# Nanobody Side Chains at the Surface of 8-oxo-dGTP Diphosphatase

The target is 8-oxo-dGTP diphosphatase from Candidatus Pelagibacterales: MKIIYVSSCLLKKSNKVLITSRPKGKFLSGFWELPGGKLFNNESFEDCAVRELYEEIGVNINKTDLKNIDLITHRYKKNIIVMMIYLVEYWSGKIKLKEKQQLNWINAKQTKQFNFLPGSQMVFDRIYENYYKFFK

The binder is a nanobody, and this is the first parent sequence: QVQLQESGGGLVQPGGSLRLSCTASESLSSIDLMGWYRQISGKERELVARIWIKLDYIDYSDSVKGRFTITRDNTKNTVYLQMNSLKRGDTAVYYCNAKFERGGLLQEIWGQGTQVTVSS

Computed backbone of the complex, before any changes:
């Protein structure tokens, strides 16, 4: 059994958050997710969030602008997944996506119109009712 | 065109068990997300259990955790819902659901539903 640490980010603009598609033609094409990823060894959750946002969408974040709003744990196969959830309202740089990715800015009602990967779905499930005001 | 055929509903006493089946008209390998929802009379349809087929990742609603088990048989293109320790509050129409991408479009297909009644 292994513990896998993940940072996941809710980039918020007004009442919407950013989601990205899985690349077309890749495994799990057609699913959407929040930006983020697994920690490297000896990496903090904050460093991972900053690195993953730069790598995936080309934006720069000061670690002091990361706001931890939740911690979600779940089991997948023989692994325990520990996800730190960050709210991000400030960034610099122009959003740039990989060739076959798409992006969407979605509000709370629109979350039901997308197929999310399990981790991202859990984030939306957890923040949905008690955090509906979060998207307003 | 994917179609879903449900079976296994019926009348059962509290504490009893039922097994629901949902057979897809295509291979499960072509389906991304499959699961069971229920509509309790006077309420909106709610998640019971779902499986991300390609990941073999299963999610249960809190109200059924430990009592219900979702499983699948790829050779029969069928997903099952084993419902144990049934309660009167589990009385509902149970719907099978499948989601998949085809031609770049998200598609969602529902079964016709099967009634589960828990009553003495």
């Amino acid at each position: 059994m292994k513990i896998i640490y993940v940072s996941s980010c809710l980039l918020k603009k007004s009442n919407k958050v950013l989601i990205t598609s899985r690349p077309k033609g890749k495994f799990l094409s057609g699913f959407w997710e929040l930006p983020g990823g697994k920690l490297f060894n000896n990496e903090s959750f904050e460093d991972c969030a900053v690195r993953e946002l730069y790598e995936e969408i080309g934006v720069n974040i000061n670690k002091t602008d990361l706001k931890n709003i939740d911690l979600i744990t779940h089991r997948y196969k023989k692994n325990i997944i520990v996800m730190m959830i960050y709210l991000v309202e400030y960034w610099s740089g122009k959003i740039k996506l990989k060739e076959k990715q798409q992006l969407n800015w979605i509000n709370a009602k629109q979350t039901k119109q997308f197929n999310f990967l399990p981790g991202s779905q859990m984030v939306f499930d957890r923040i949905y009712e008690n955090y509906y005001k979060f998207f307003k | 065109q994917v179609q879903l055929q449900e079976s296994g509903g019926g009348l059962v006493q509290p504490g009893g068990s039922l097994r629901l089946s949902c057979t897809a008209s295509e291979s499960l390998s072509s389906i991304d997300l499959m699961g069971w929802y229920r509509q309790i009379s006077g309420k909106e349809r709610e998640l019971v259990a779902r499986i991300w087929i390609k990941l073999d990742y299963i999610d249960y609603s809190d109200s059924v955790k430990g009592r219900f088990t979702i499983t699948r048989d790829n050779t029969k293109n069928t997903v099952y819902l084993q419902m144990n320790s049934l309660k009167r509050g589990d009385t509902a129409v149970y719907y099978c659901n499948a989601k998949f991408e085809r031609g770049g479009l998200l598609q969602e297909i529902w079964g016709q539903g099967t009634q589960v009644t828990v009553s003495s």

Every structure and every effect described here comes from computer models, and none has been tested at the bench.

## CDR2 and CDR1 beside the Phe27–Phe31 loop

The first candidate carried the mutation L55W in CDR2, the second of the nanobody's three binding loops. It was predicted to impair binding severely, so the parent sequence stayed as it was. In the parent, the binder's Leu55 lay against the target's Phe27, Leu28, Tyr76 and Pro118, while its backbone hydrogen-bonded to Tyr76. With Trp55, the model no longer settled on a reliable binding arrangement. Tryptophan is much larger than leucine, so it was probably too bulky for this site.

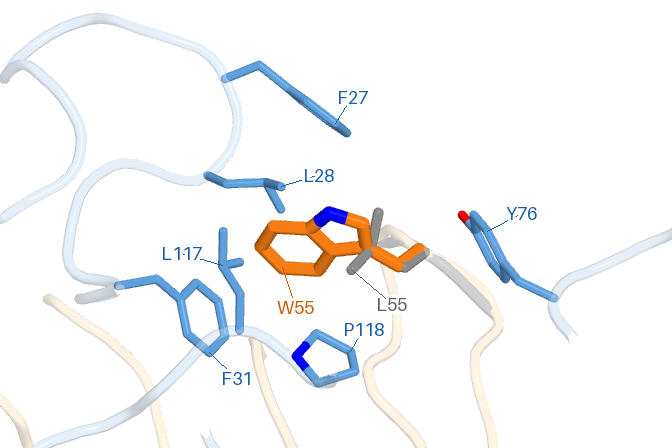
L55W laid onto the parent pose, with the old side chain in gray, the new one in orange and target residues including Phe27, Leu28, Tyr76 and Pro118 in blue. These views use one predicted model apiece and draw its polar contacts as dashes; some don't hold up in repeat predictions, and the text doesn't count them.

The next candidate introduced D32L in CDR1. Binding was again predicted to be strongly impaired, and Asp32 was kept. This aspartate had rested against the target's Phe31; with Leu32 in its place, the predicted complex lost its definition. Leucine should suit a hydrophobic neighbor such as Phe31, so that one contact does not explain the damage. Losing the negative charge may have mattered, but the model does not show how.

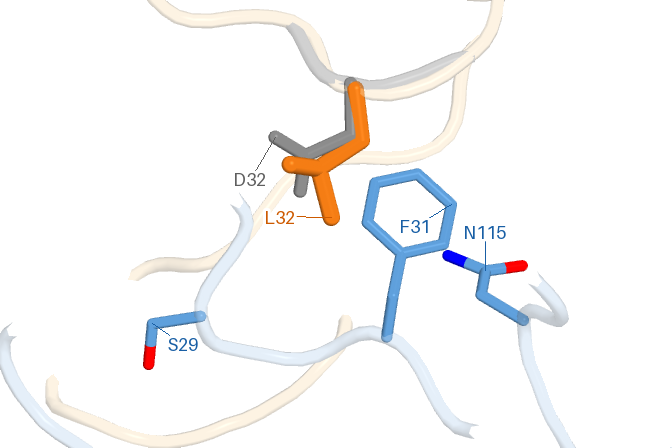
D32L laid onto the parent pose, with the target's Ser29, Phe31 and Asn115.

## CDR3 and CDR1 around Asn115

In CDR3, the candidate with K99R was predicted to improve binding, and Arg99 entered the parent sequence. The original Lys99 had only rested against the target's Asn115. Arg99 hydrogen-bonded to Asn115 and also to the backbone of Lys112. Both side chains are positively charged, but arginine has more hydrogen-bonding groups, which probably accounts for the gain. It came even though the binder's Lys54 loosened its hold on Phe27 and Leu28.

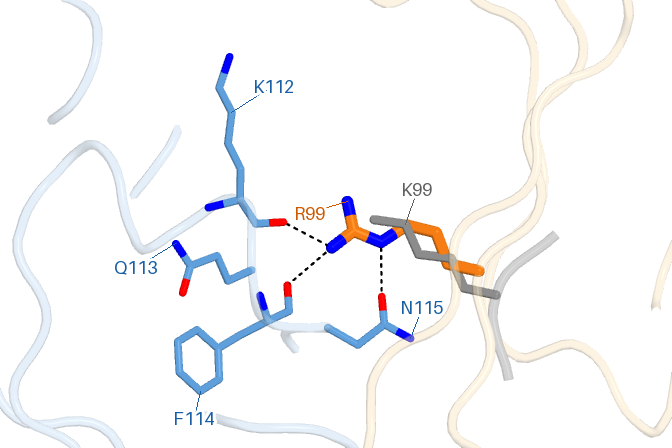
K99R beside the target's Lys112, Gln113, Phe114 and Asn115.

L33I, in CDR1, was tried on this updated parent. It too was predicted to improve binding, and Ile33 was carried forward. Leu33 had made only a glancing contact with the target's Asn115, whereas Ile33 settled against Phe31. Leucine and isoleucine have the same atoms and similar hydrophobicity, differing in where the side chain branches. The likeliest reason is therefore a better fit against Phe31, not a change in polarity.

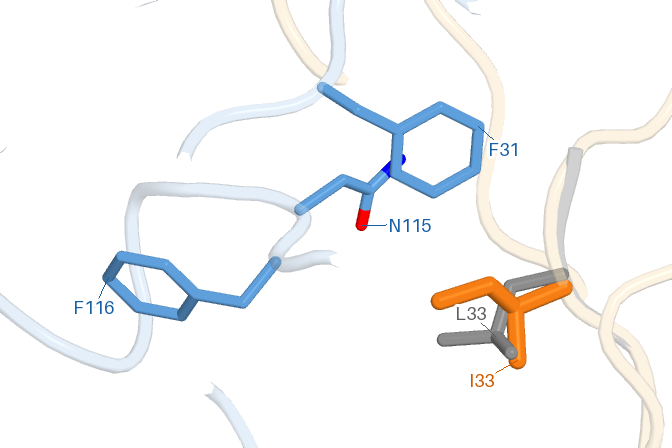
L33I beside the target's Phe31, Asn115 and Phe116.

## The middle of CDR2, near Tyr76

With L55F, the nanobody was predicted to bind less well than its parent, so Leu55 remained. Phe55 still touched the target's Leu28, Tyr76 and Pro118, and the backbone hydrogen bond to Tyr76 survived. It gained a contact with Leu117 but gave up the one with Phe27. Phenylalanine is as greasy as this surface could ask for, so its larger, flat ring is the more likely problem.

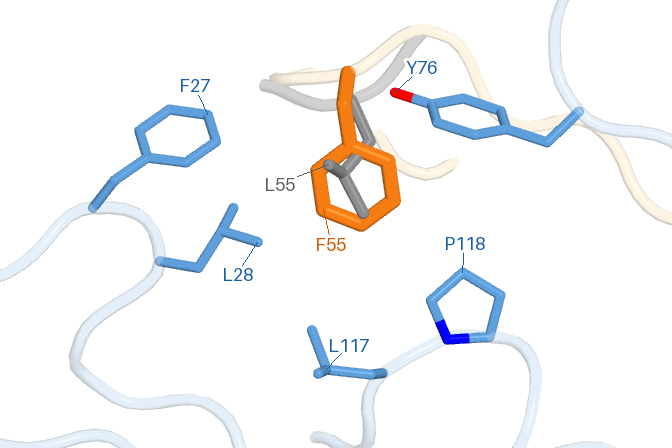
L55F beside the target's Phe27, Leu28, Tyr76, Leu117 and Pro118.

Two positions along, the candidate bearing Y57I was predicted to impair binding greatly and was not adopted. Tyr57 had hydrogen-bonded to the target's His74 while lying against His74, Tyr76, Pro118 and Met122. Ile57 kept only Tyr76 and Pro118. Elsewhere in CDR2, Asp59 moved into contact with Met122, and Leu55 lost its backbone hydrogen bond to Tyr76. Isoleucine has neither an aromatic ring nor a hydroxyl group, so it could not replace what tyrosine had offered His74.

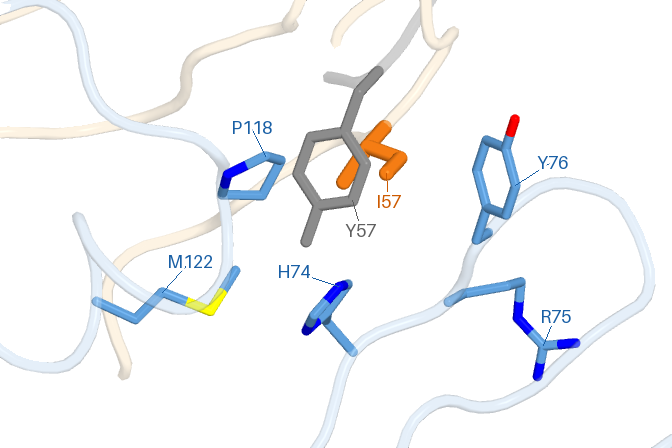
Y57I beside the target's His74, Arg75, Tyr76, Pro118 and Met122.

The same residue was then changed by Y57R, which was also predicted to impair binding by a wide margin. Tyr57 stayed. The model gave no dependable placement for this candidate, so there are no new contacts to interpret. Arginine can form hydrogen bonds, but it is charged and lacks tyrosine's aromatic ring. That may make it a poor match for a site that includes Tyr76, Pro118 and Met122.

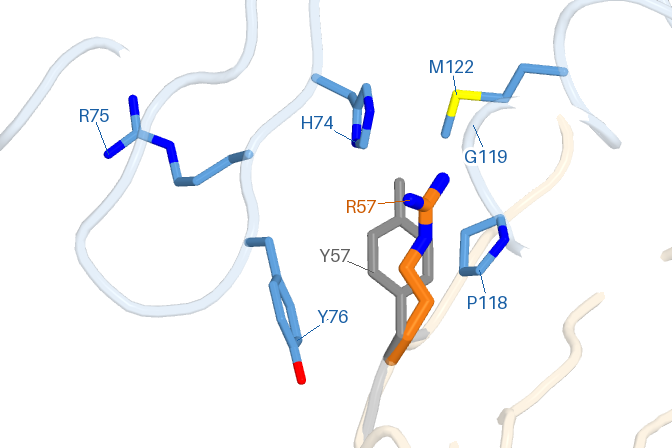
Y57R laid onto the parent pose, with target residues including His74, Tyr76, Pro118 and Met122.

## CDR3 and CDR2 along the target's loops

For L106V, in CDR3, predicted binding was essentially unchanged, and the parent sequence kept Leu106. Leucine and valine both lay against the target's Gln113, Phe114 and Asn115. Valine is slightly smaller but equally nonpolar, which fits the neutral result. In CDR2, Arg50 lost its contact with Gln121, apparently at no net cost.

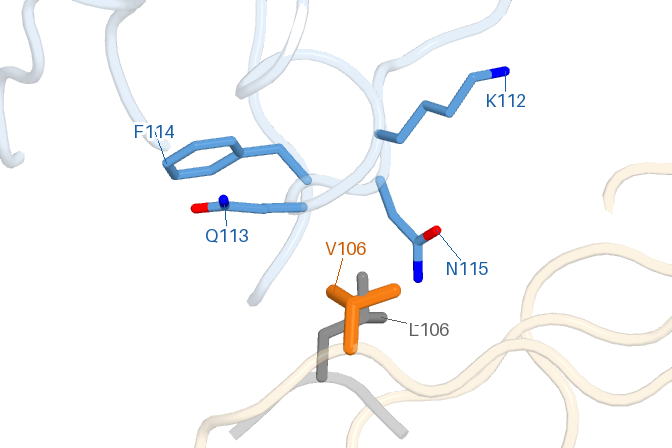
L106V beside the target's Lys112, Gln113, Phe114 and Asn115.

K54E reversed a charge in CDR2, and the candidate was predicted to bind far more weakly than its parent. Lys54 was retained. In the parent it had only brushed the target's Phe27 and Leu28, and with Glu54 the model found no trustworthy pose. Lysine's long hydrocarbon stem can rest against greasy residues, while glutamate's is shorter and ends in a negative charge. Even so, such light contacts do not fully explain so large an effect.

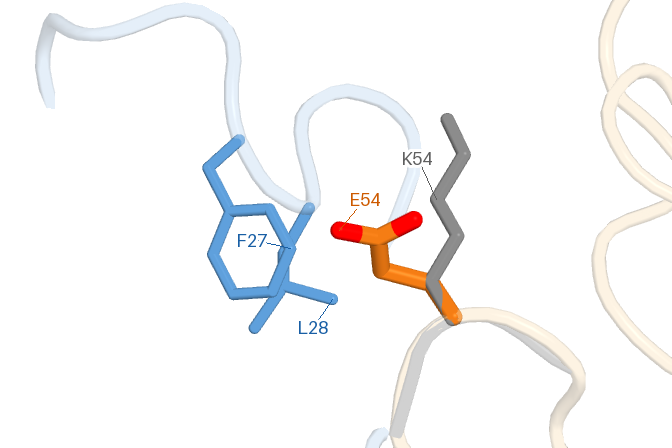
K54E laid onto the parent pose, with the target's Phe27 and Leu28.

The candidate with R99P was likewise predicted to impair binding drastically, leaving Arg99 in place. By this stage Arg99 hydrogen-bonded to the target's Asn115 and to the backbones of both Lys112 and Phe114. No well-defined complex emerged with Pro99. Proline's side chain is short, uncharged and unable to form hydrogen bonds, so all of those interactions would be expected to disappear.

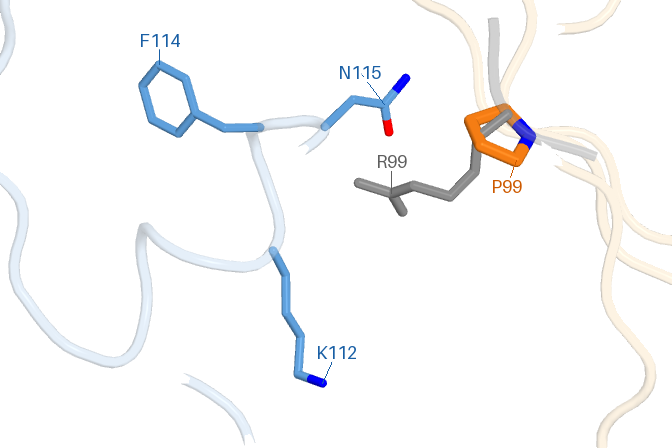
R99P laid onto the parent pose, with the target's Lys112, Phe114 and Asn115.

## CDR2 between Phe31 and Asp125

L55Y brought a third aromatic residue to position 55. It was predicted to impair binding severely, and Leu55 was kept. Tyr55 touched the target's Phe31, Tyr76 and Leu117, but lost Leu55's contacts with Phe27, Leu28 and Pro118 as well as the backbone hydrogen bond to Tyr76. Tyrosine adds a polar hydroxyl to a large ring, and both features probably sit badly in this hydrophobic patch.

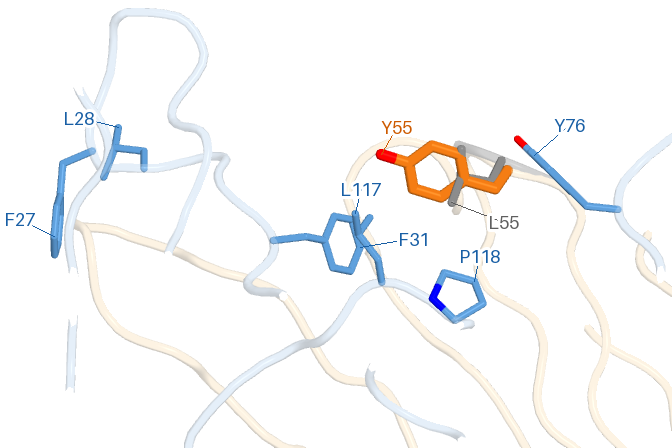
L55Y beside target residues including Phe27, Leu28, Phe31, Tyr76 and Pro118.

At the start of CDR2, R50T was predicted to cause a large loss of binding, so Arg50 remained in the parent sequence. Arg50 had formed a salt bridge with the target's Asp125 and rested on Gln121. The model could not place the Thr50 candidate with confidence. Threonine is short and uncharged, so it cannot form that salt bridge, which is the most likely reason for the loss.

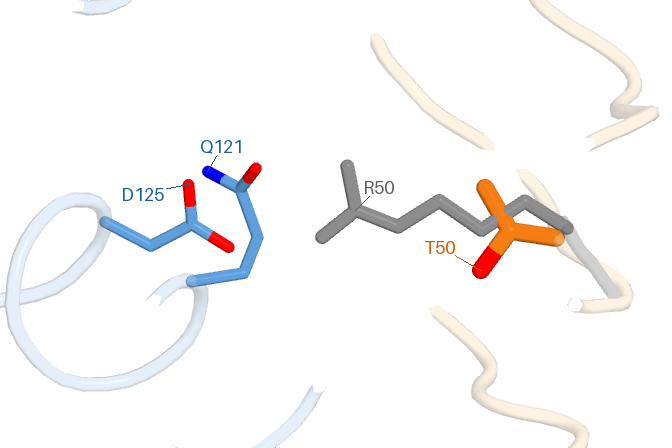
R50T laid onto the parent pose, with the target's Gln121 and Asp125.

## The CDR3 tip and the Leu55 site

F100Y, in CDR3, left predicted binding about where it was, and Phe100 was retained. Both phenylalanine and tyrosine only skimmed the target's Asn115. The added hydroxyl made no new hydrogen bond to the target, which is consistent with the lack of change.

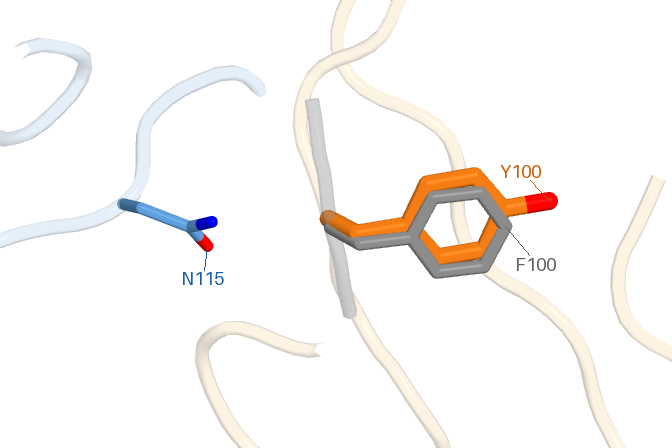
F100Y beside the target's Asn115.

Back in CDR2, L55E was predicted to impair binding severely, and Leu55 stayed once more. Glu55 hydrogen-bonded to the target's Tyr76 through its side chain and still touched Leu28 and Tyr76. However, contacts with Phe27 and Pro118 were gone, as was the backbone hydrogen bond to Tyr76. A negative charge is poorly suited to such greasy surroundings, and the new hydrogen bond evidently did not make up for it.

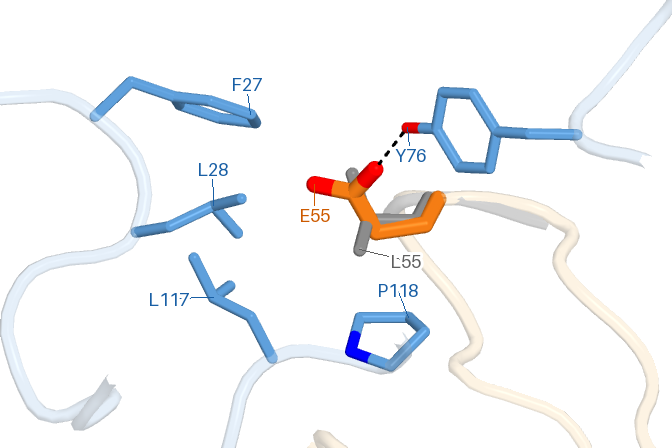
L55E beside the target's Phe27, Leu28, Tyr76, Leu117 and Pro118.

The candidate carrying R99V, in CDR3, was predicted to bind much more weakly, so Arg99 was kept. The parent's hydrogen bonds to Asn115 and to the backbones of Lys112 and Phe114 had no counterpart, because the model returned no credible complex. Valine is nonpolar and short, so it could not have formed them through its side chain.

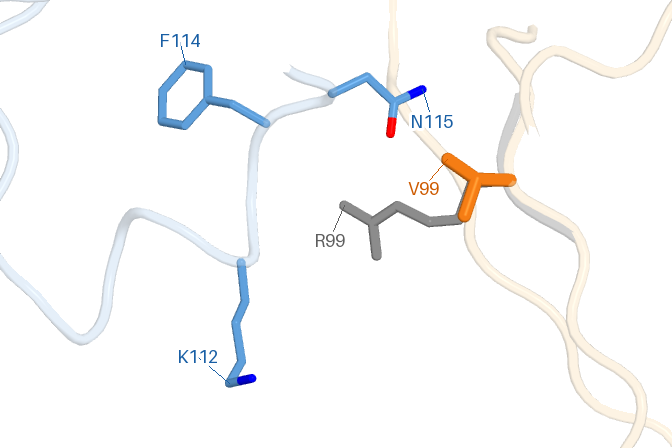
R99V laid onto the parent pose, with the target's Lys112, Phe114 and Asn115.

E101N, also in CDR3, was predicted to make no real difference, and Glu101 remained. In this parent, Glu101 came only lightly against the target's Ser29 and Gly30, while Asn101 sat more firmly on Gly30. The swap removed a negative charge without a predicted penalty, suggesting that the charge contributed little here.

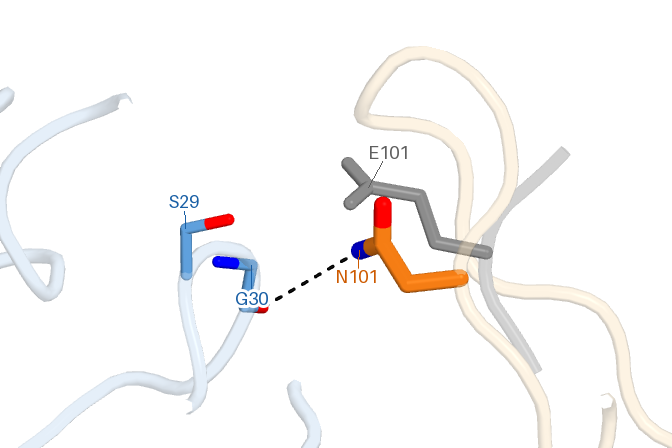
E101N beside the target's Ser29 and Gly30.

With F100I, the candidate was predicted to improve binding, and Ile100 joined the parent sequence. The contacts do not explain why. Ile100 grazed the target's Asn115 just as Phe100 had, and the binder's Leu106 even lost its own contact with Asn115.

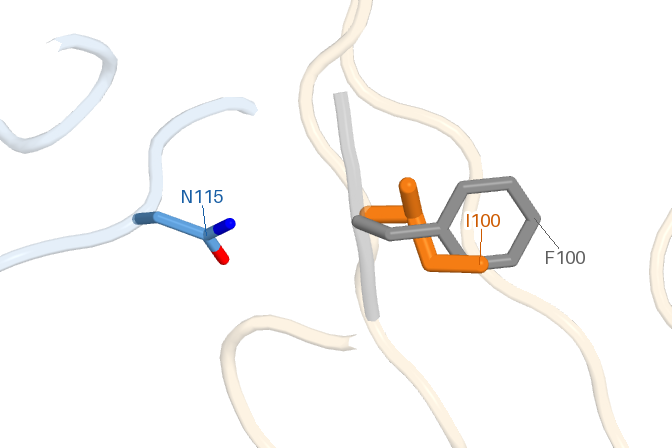
F100I beside the target's Asn115.

R99K put the original lysine back into the updated parent. It was predicted to impair binding, so Arg99 was kept. Lys99 retained only a slight touch on the target's Asn115, without the hydrogen bonds to Asn115 or to the backbones of Lys112 and Phe114. Leu106 regained contact with Asn115, while Ile33 lost its own. Since lysine keeps the positive charge, arginine's advantage probably lies in its extra hydrogen bonding.

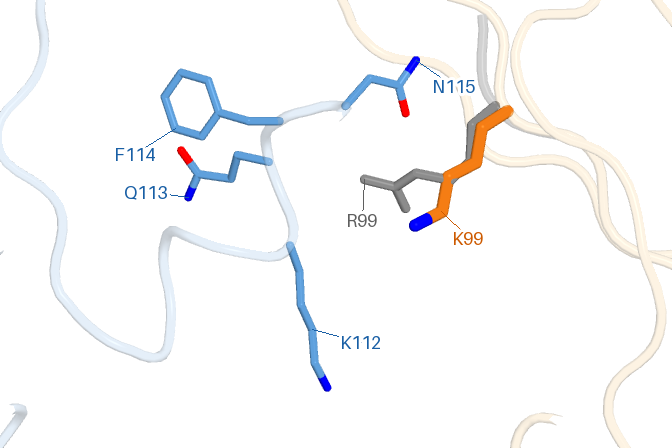
R99K beside the target's Lys112, Gln113, Phe114 and Asn115.

## The assembled interface

The best design combined L33I, K99R and F100I, and was predicted to bind far better than the starting nanobody: QVQLQESGGGLVQPGGSLRLSCTASESLSSIDIMGWYRQISGKERELVARIWIKLDYIDYSDSVKGRFTITRDNTKNTVYLQMNSLKRGDTAVYYCNARIERGGLLQEIWGQGTQVTVSS

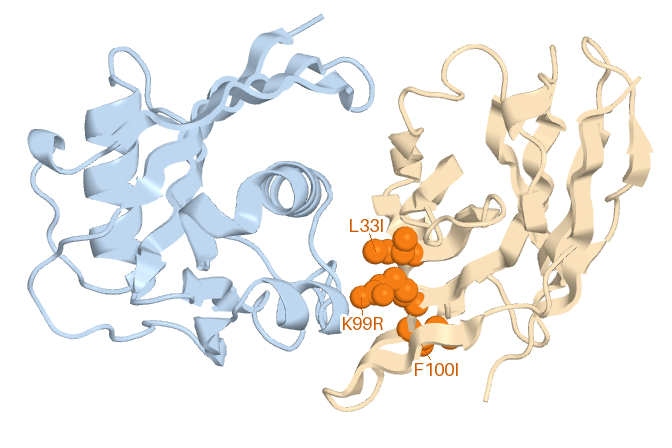
The whole complex, with the target in pale blue, the binder in pale orange and the side chains that differ from the start shown as orange spheres.

## What this target wants from a binder

The predictions favor a CDR2 that does most of the gripping. Position 55 faces a hydrophobic patch formed by the target's Phe27, Leu28, Tyr76 and Pro118, and a medium-sized aliphatic side chain suits it best. Leucine outperformed phenylalanine, tryptophan, tyrosine and glutamate there, so large rings and charge are best avoided. Position 57 favors tyrosine, which combines an aromatic ring with a hydrogen bond to His74; neither isoleucine nor arginine could stand in. Position 50 calls for a positive charge opposite Asp125, although threonine was the only alternative tried. Lysine is favored over glutamate at position 54, for reasons that remain partly unclear.

In CDR3, position 99 wants arginine, which can reach Asn115 and the backbones of Lys112 and Phe114. Lysine was weaker in both comparisons, and proline and valine were much worse. Positions 101 and 106 tolerated the single conservative change tried at each. Isoleucine is favored at position 100, but without a visible cause it is a result to note, not a rule to generalize.

In CDR1, isoleucine at position 33 suits Phe31, and aspartate at position 32 is better left alone, at least in preference to leucine. The broader lesson is to match each side chain to its surroundings: compact and greasy beside the hydrophobic patch, positively charged near Asp125, and rich in hydrogen-bonding groups around Asn115.